Mutating a minibinder against a bacterial DUF1330 protein

The target is a bacterial DUF1330 domain-containing protein.

Target sequence: MATYLVGHIRIKDAILWQQYVDGVRESLRAFAAEVVFRGAKTAVLAGEHPYEQVVLIHFADQAMLQQWFSSQEYQSLIPLRDRAAEVMIASYEG

Starting binder: SIPNKPAGEYTPEERVEIMLNVARRQAATAKSPEERRRKFELMMRIAEGNIYSEEVKEEVRRAFQ

Modelled complex:
């Protein structure tokens, strides 16, 4: 079943964030994954949503997403990620 | 070699080691001199962003020689 990672982002350091994004792009190559959307929040139409940007990444299934997320390629980026931004990352099936 | 772990379970020393393993794999899989240089520059930027030592950065350079 197709799986989507949704990342919500508040950037702390834009230069470090771009370095993280570049690293993520490289880390995804082996996992048949595709960034399908990036965007900036324009409004909160209902509820509360404190993040400023969103990314949506498609994976073939949950196993592929989990293999990528636990991979050394991605895990090596986490100190950089956490210095660059506050994030909330979740996965969805649909 | 260090096995994969859930996020937040690597020690600082282990995170250095997994980054070096990634650098070595990136060097081994580069398909052209241009791709090799791009991957090297990326790994160096990641090491700098993670605030790793000059010794770690030298190991990244060595991986790409």
């Amino acid at each position: 079943m197709a799986t989507y990672l949704v990342g919500h982002i508040r950037i702390k350091d834009a230069i470090l964030w771009q370095q993280y994004v570049d690293g993520v792009r490289e880390s995804l190559r082996a996992f048949a994954a595709e960034v399908v959307f990036r965007g900036a929040k324009t409004a909160v139409l209902a509820g509360e949503h404190p993040y400023e940007q969103v990314v949506l990444i498609h994976f073939a299934d949950q196993a592929m997403l989990q293999q990528w997320f636990s991979s050394q390629e991605y895990q090596s980026l986490i100190p950089l990620r956490d210095r660059a931004a506050e994030v909330m990352i979740a996965s969805y099936e649909g | 070699s260090i096995p994969n772990k859930p996020a937040g379970e690597y020690t600082p020393e282990e995170r250095v080691e997994i980054m070096l393993n990634v650098a070595r794999r990136q060097a081994a899989t580069a398909k052209s001199p241009e791709e090799r240089r791009r991957k090297f520059e990326l790994m160096m930027r990641i090491a700098e962003g993670n605030i790793y030592s000059e010794e770690v950065k030298e190991e990244v350079r060595r991986a790409f020689q």

All structures and effects here come from computation rather than experiment.

Problem. Assess whether binder mutation K5R, in the N-terminal loop, is likely to gain or lose affinity for the target.

Solution. Likely neither; predicted affinity holds. Both positive side chains only graze target S70, so the swap probably has little to act on. Binder I18 loses contact with target Q75. The starting design remains the current lead.

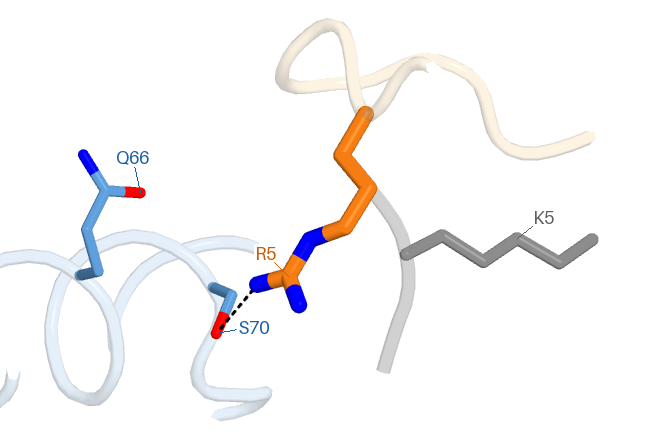
K5R near target Q66 and S70, with the old binder laid onto the new pose, the old side chain gray, the new one orange and target residues blue. In every panel, a dashed line is a polar contact in that particular model; the text follows the consensus of the predictions, so the two can differ.

Problem. Up, down, or flat: predicted binding after R38K, in helix 2?

Solution. Down. R38 forms a salt bridge with target E26, despite lying near the like-charged R29, whereas lysine makes no steady contact. Arginine's longer reach and broader charged tip may be what secures the bridge. R38 stays.

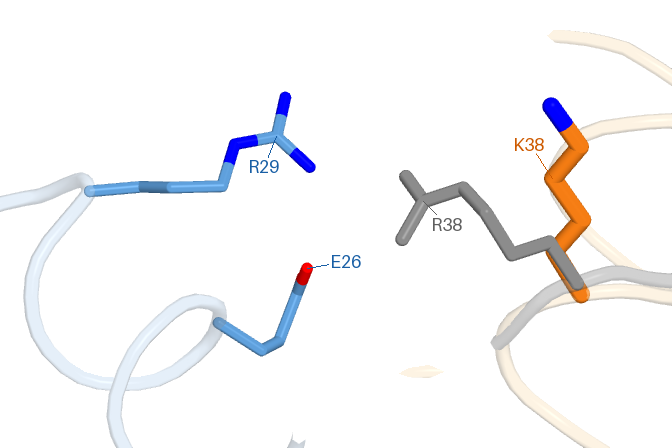
R38K with target E26 and R29.

Problem. Does the R15Y mutant, changed in helix 1, hold the target more tightly in the prediction?

Solution. Seemingly yes, by a wide margin. Arginine hydrogen-bonds to the backbone of target Q75 and rests against P79. Tyrosine gives up that bond but lies against both residues, and binder I46 gains contact with target L80. A flat ring plausibly suits the nonpolar face of proline. This mutant becomes the current lead.

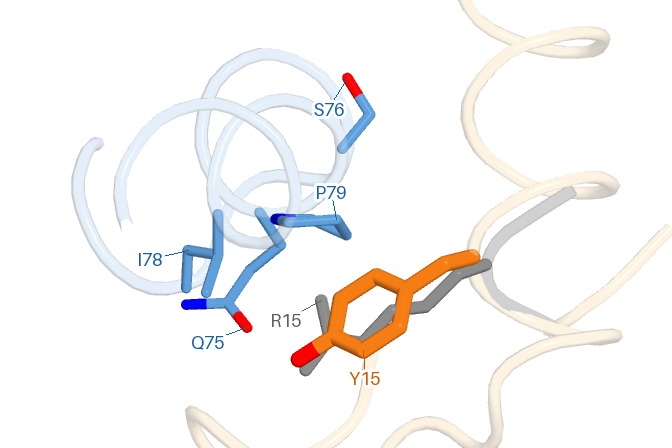
R15Y with target Q75, S76, I78 and P79.

Problem. Assess whether K39R, in helix 2, is likely to gain or lose affinity.

Solution. Likely neither. Either residue forms a salt bridge with target E26, suggesting that positive charge is enough here. Binder Y15 also reaches target I78, without evident benefit. K39 stays.

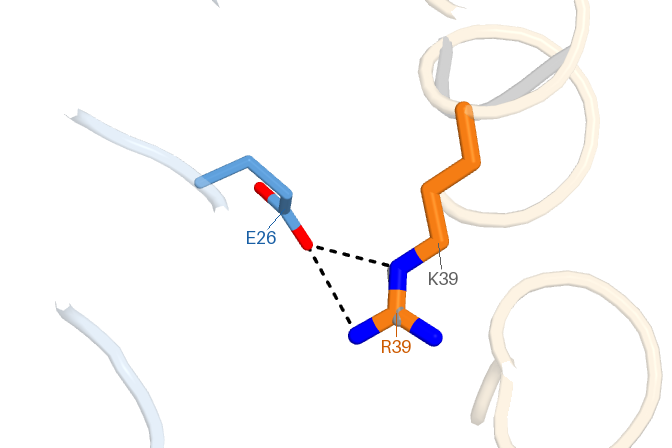
K39R with target E26.

Problem. Up, down, or flat: predicted binding after I18Q, in helix 1?

Solution. Far down. Isoleucine nestles against target Q72, Q75 and S76, while the mutant cannot be placed reliably on the target. Although those neighbours are polar, covering them with an amide may cost bonds to water that are never repaid. I18 stays.

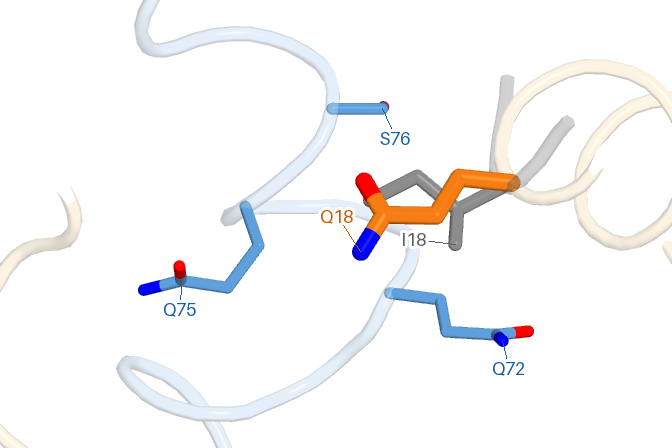
I18Q with target Q72, Q75 and S76.

Problem. Is the V22Q mutant, changed in helix 1, predicted to grip more tightly?

Solution. Seemingly not; its grip loosens greatly. Valine sits against target Q72 and E73, and with glutamine no dependable binding arrangement emerges. The longer, polar side chain may fit this spot poorly, though size and polarity cannot be separated here. V22 stays.

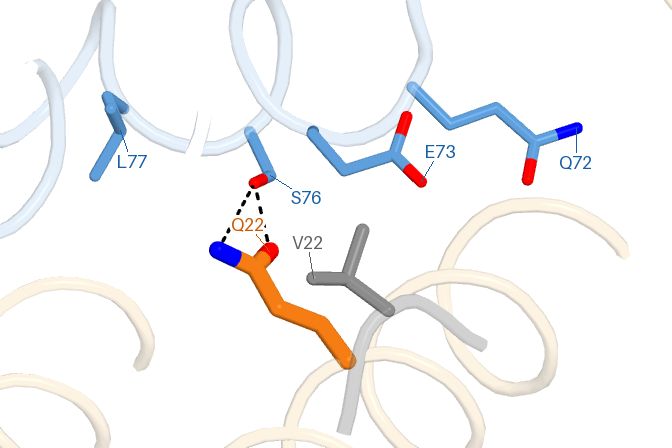
V22Q with target Q72, E73, S76 and L77.

Problem. Assess whether I18M, in helix 1, is likely to gain or lose affinity.

Solution. Likely neither. Methionine covers target Q72, Q75 and S76 as isoleucine does, although binder M19 loses contact with S76. Set beside I18Q, this suggests that nonpolar character matters more than exact shape. The current lead keeps I18.

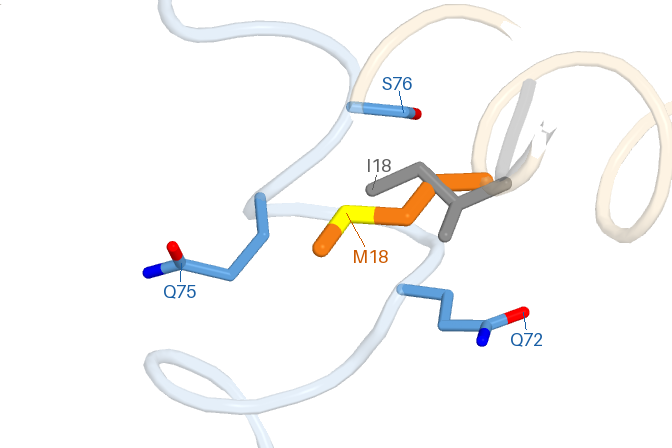
I18M with target Q72, Q75 and S76.

Problem. Up, down, or flat: predicted binding after N50Y, at the end of helix 2?

Solution. Down. Asparagine touches target P79 and L80 and hydrogen-bonds to the L80 backbone. Tyrosine keeps P79 but bonds to the S76 backbone instead. Binder Y15 gains target I78, yet I18 loses target Q75, and binder Q26 and K39 lose their contact and salt bridge, respectively, with target E26. The bulky ring may shift the whole binder. N50 stays.

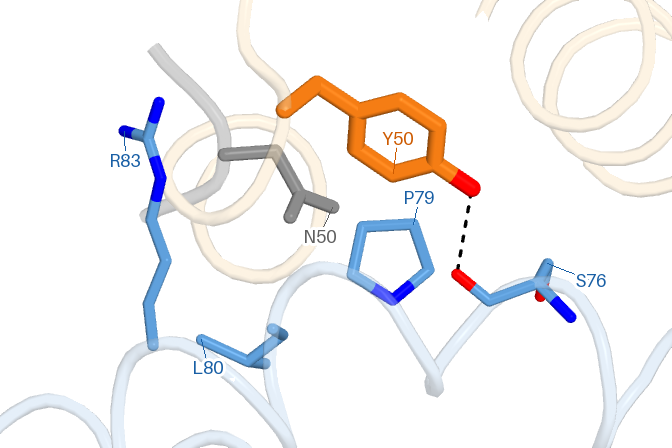
N50Y with target S76, P79, L80 and R83.

Problem. Is the R45E mutant, changed in helix 2, predicted to grip more tightly?

Solution. Seemingly not; its grip loosens sharply. In the current lead R45 lies against target Q19, whereas the mutant's placement is uncertain. Target D22 is nearby, and forms a salt bridge with R45 in the starting design, so repulsion between negative charges is a plausible cause. R45 stays.

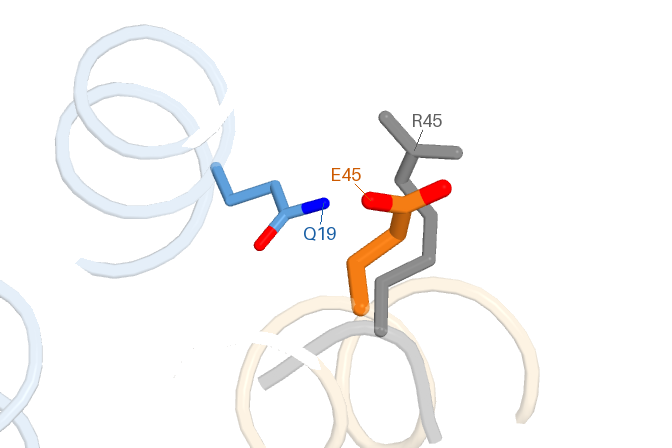
R45E with target Q19, the mutant laid onto the earlier design's pose.

Problem. Assess whether Q26Y, in helix 1, is likely to gain or lose affinity.

Solution. Likely to gain affinity. Binder Q26 touches only target E26, while tyrosine spans E26 and E73, perhaps by covering their carbon stems with its ring. Binder Y15 gains target I78 and K39 settles against E26, although binder E35 now lies near that like-charged residue. This mutant, carrying R15Y and Q26Y, becomes the current lead.

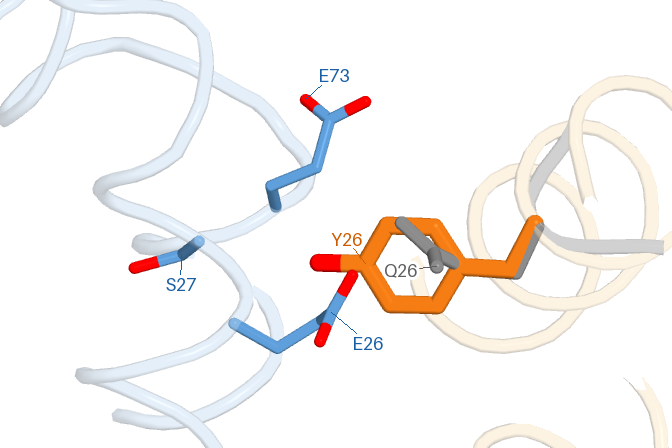
Q26Y with target E26, S27 and E73.

Problem. Up, down, or flat: predicted binding after A7P, in the N-terminal loop?

Solution. Flat. Alanine and proline both rest on target F69. Either small nonpolar group seems to suit that aromatic ring, and any stiffening of the loop brings no evident gain. A7 stays.

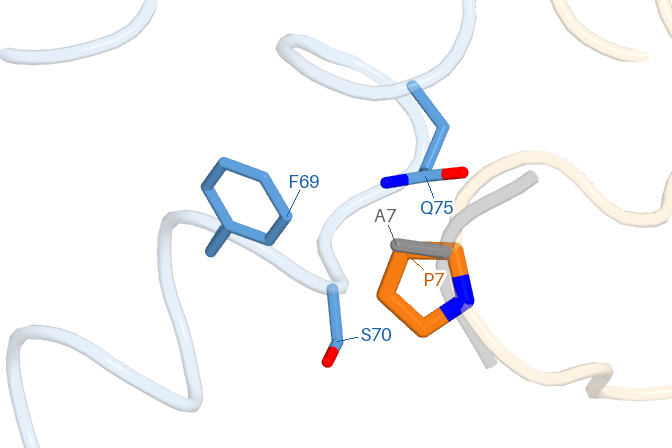
A7P with target F69, S70 and Q75.

Problem. Is the N50V mutant, changed in helix 2, predicted to grip more tightly?

Solution. Seemingly not; it is far looser. Valine cannot make asparagine's hydrogen bond to the target L80 backbone and merely brushes P79, L80 and R83. Binder Y15 trades target I78 for contact and a backbone hydrogen bond with S76, while Y10 loses target Q75 and I51 loses target R83. Losing both the bond and the close fit probably unsettles this region. N50 stays.

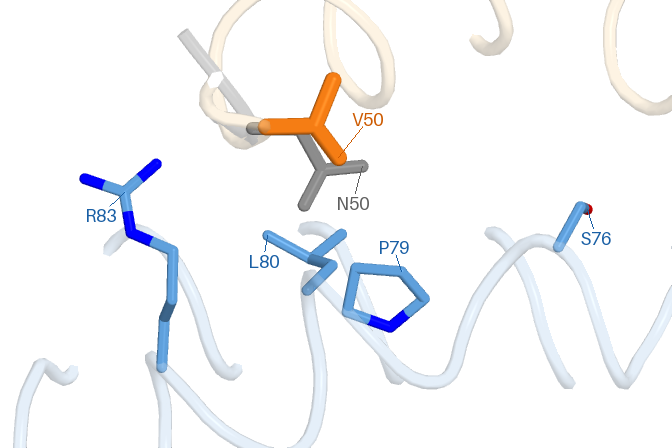
N50V with target S76, P79, L80 and R83.

Problem. Assess whether R45K, in helix 2, is likely to gain or lose affinity.

Solution. Likely neither. Lysine lies against target Q19 just as arginine does. Together with R45E, this suggests that a long, positive side chain suits the position. The current lead keeps R45.

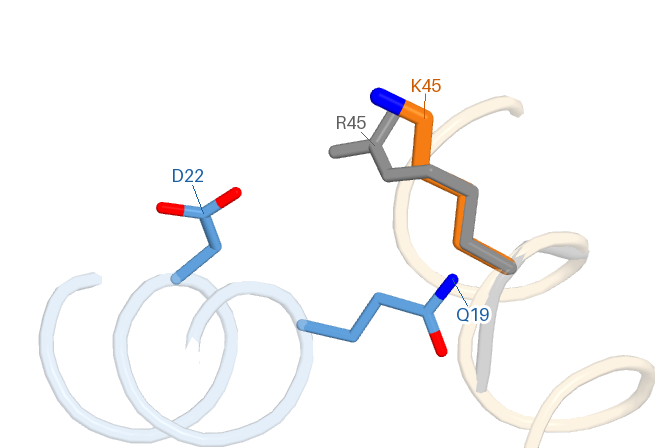
R45K with target Q19 and D22.

Problem. Up, down, or flat: predicted binding after I2L, in the N-terminal loop?

Solution. Flat. The backbone of I2 hydrogen-bonds to target Q72, while leucine only skims that residue. A bond so near the chain's end may contribute little. I2 stays.

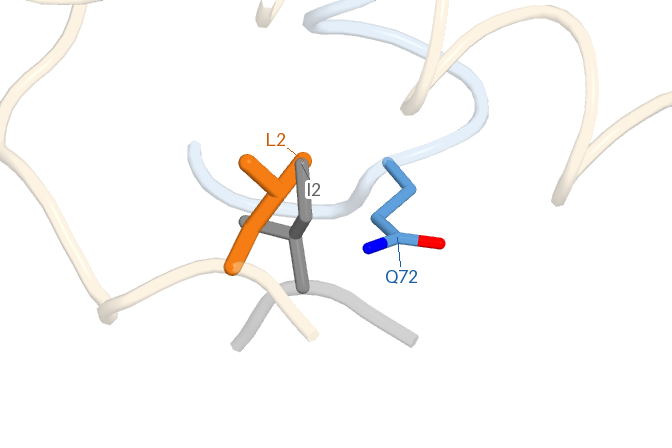
I2L with target Q72.

Problem. Is the N50M mutant, changed in helix 2, predicted to grip more tightly?

Solution. Seemingly not; its grip loosens. Methionine lies against target P79, L80 and R83 but lacks asparagine's hydrogen bond to the L80 backbone, and binder Y15 loses target I78. Tyrosine, valine and methionine all forfeit that bond, so it probably matters more than added nonpolar surface. N50 stays.

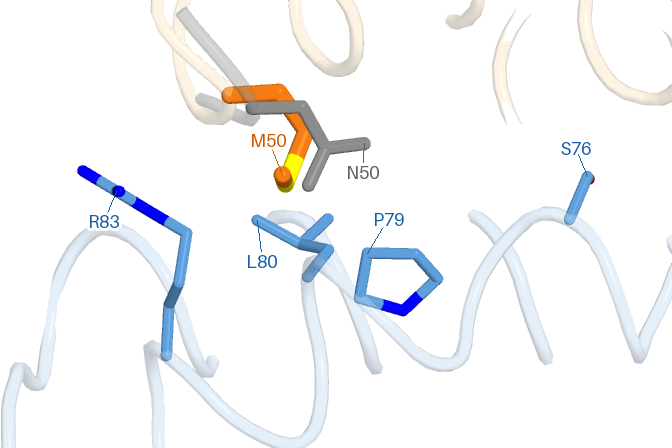
N50M with target S76, P79, L80 and R83.

Problem. Assess whether R62K, in helix 3, is likely to gain or lose affinity.

Solution. Likely neither. Neither residue touches the target steadily, and the charge is unchanged. Binder P6 picks up contact with target F69 to no evident effect. R62 stays.

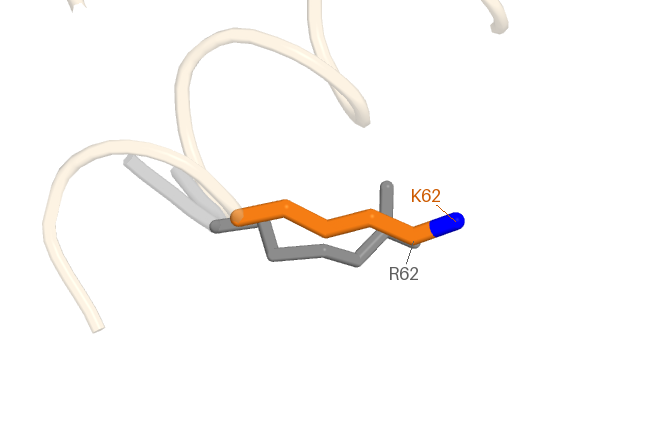
R62K, with no target residue close enough to be drawn.

Problem. Up, down, or flat: predicted binding after Y15F, in helix 1?

Solution. Far down. Tyrosine lies against target Q75, I78 and P79, while phenylalanine keeps P79 and trades the others for S76. New hydrogen bonds, from binder N21 to target Q72 and from N50 to the target S76 backbone, do not compensate. The hydroxyl may help position the ring, but it shows no hydrogen bond to the target in the current lead, so the contacts do not fully explain the drop. Y15 stays.

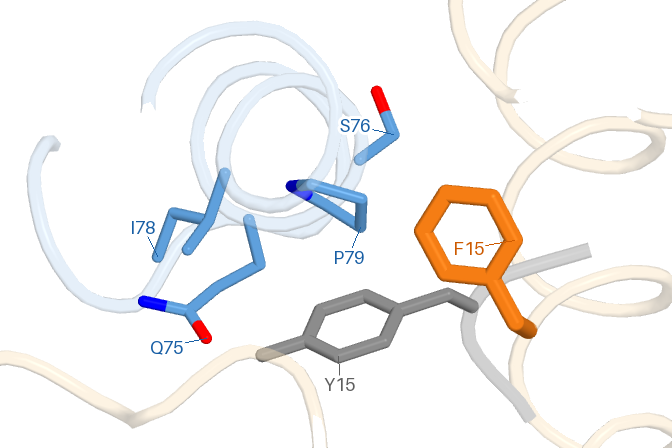
Y15F with target Q75, S76, I78 and P79.

The best design overall carries R15Y and Q26Y. It is predicted to bind far better than the starting binder, with a confidently modelled interface.

Final binder: SIPNKPAGEYTPEEYVEIMLNVARRYAATAKSPEERRRKFELMMRIAEGNIYSEEVKEEVRRAFQ

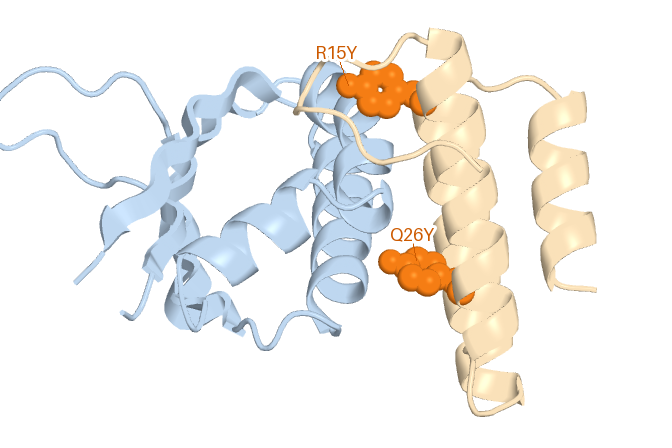
The final complex, with the target pale blue, the binder pale orange and side chains that differ from the start as orange spheres.

The predictions favor a binder that covers the target's helical surface from Q72 to P79 with nonpolar and aromatic side chains. In binder helix 1, that means tyrosine at 15 against target Q75, I78 and P79, isoleucine or methionine at 18, valine at 22, and tyrosine at 26 across target E26 and E73. They disfavor glutamine at 18 or 22, and phenylalanine is no substitute at 15.

In helix 2, the predictions favor positive charge facing the target's acidic D22 and E26: arginine rather than lysine at binder position 38, and either at 39 and 45, where glutamate at 45 is to be avoided. Position 50 does best with asparagine bonded to the target L80 backbone, rather than tyrosine, valine or methionine. The mild swaps tried at binder positions 2, 5, 7 and 62 make little predicted difference.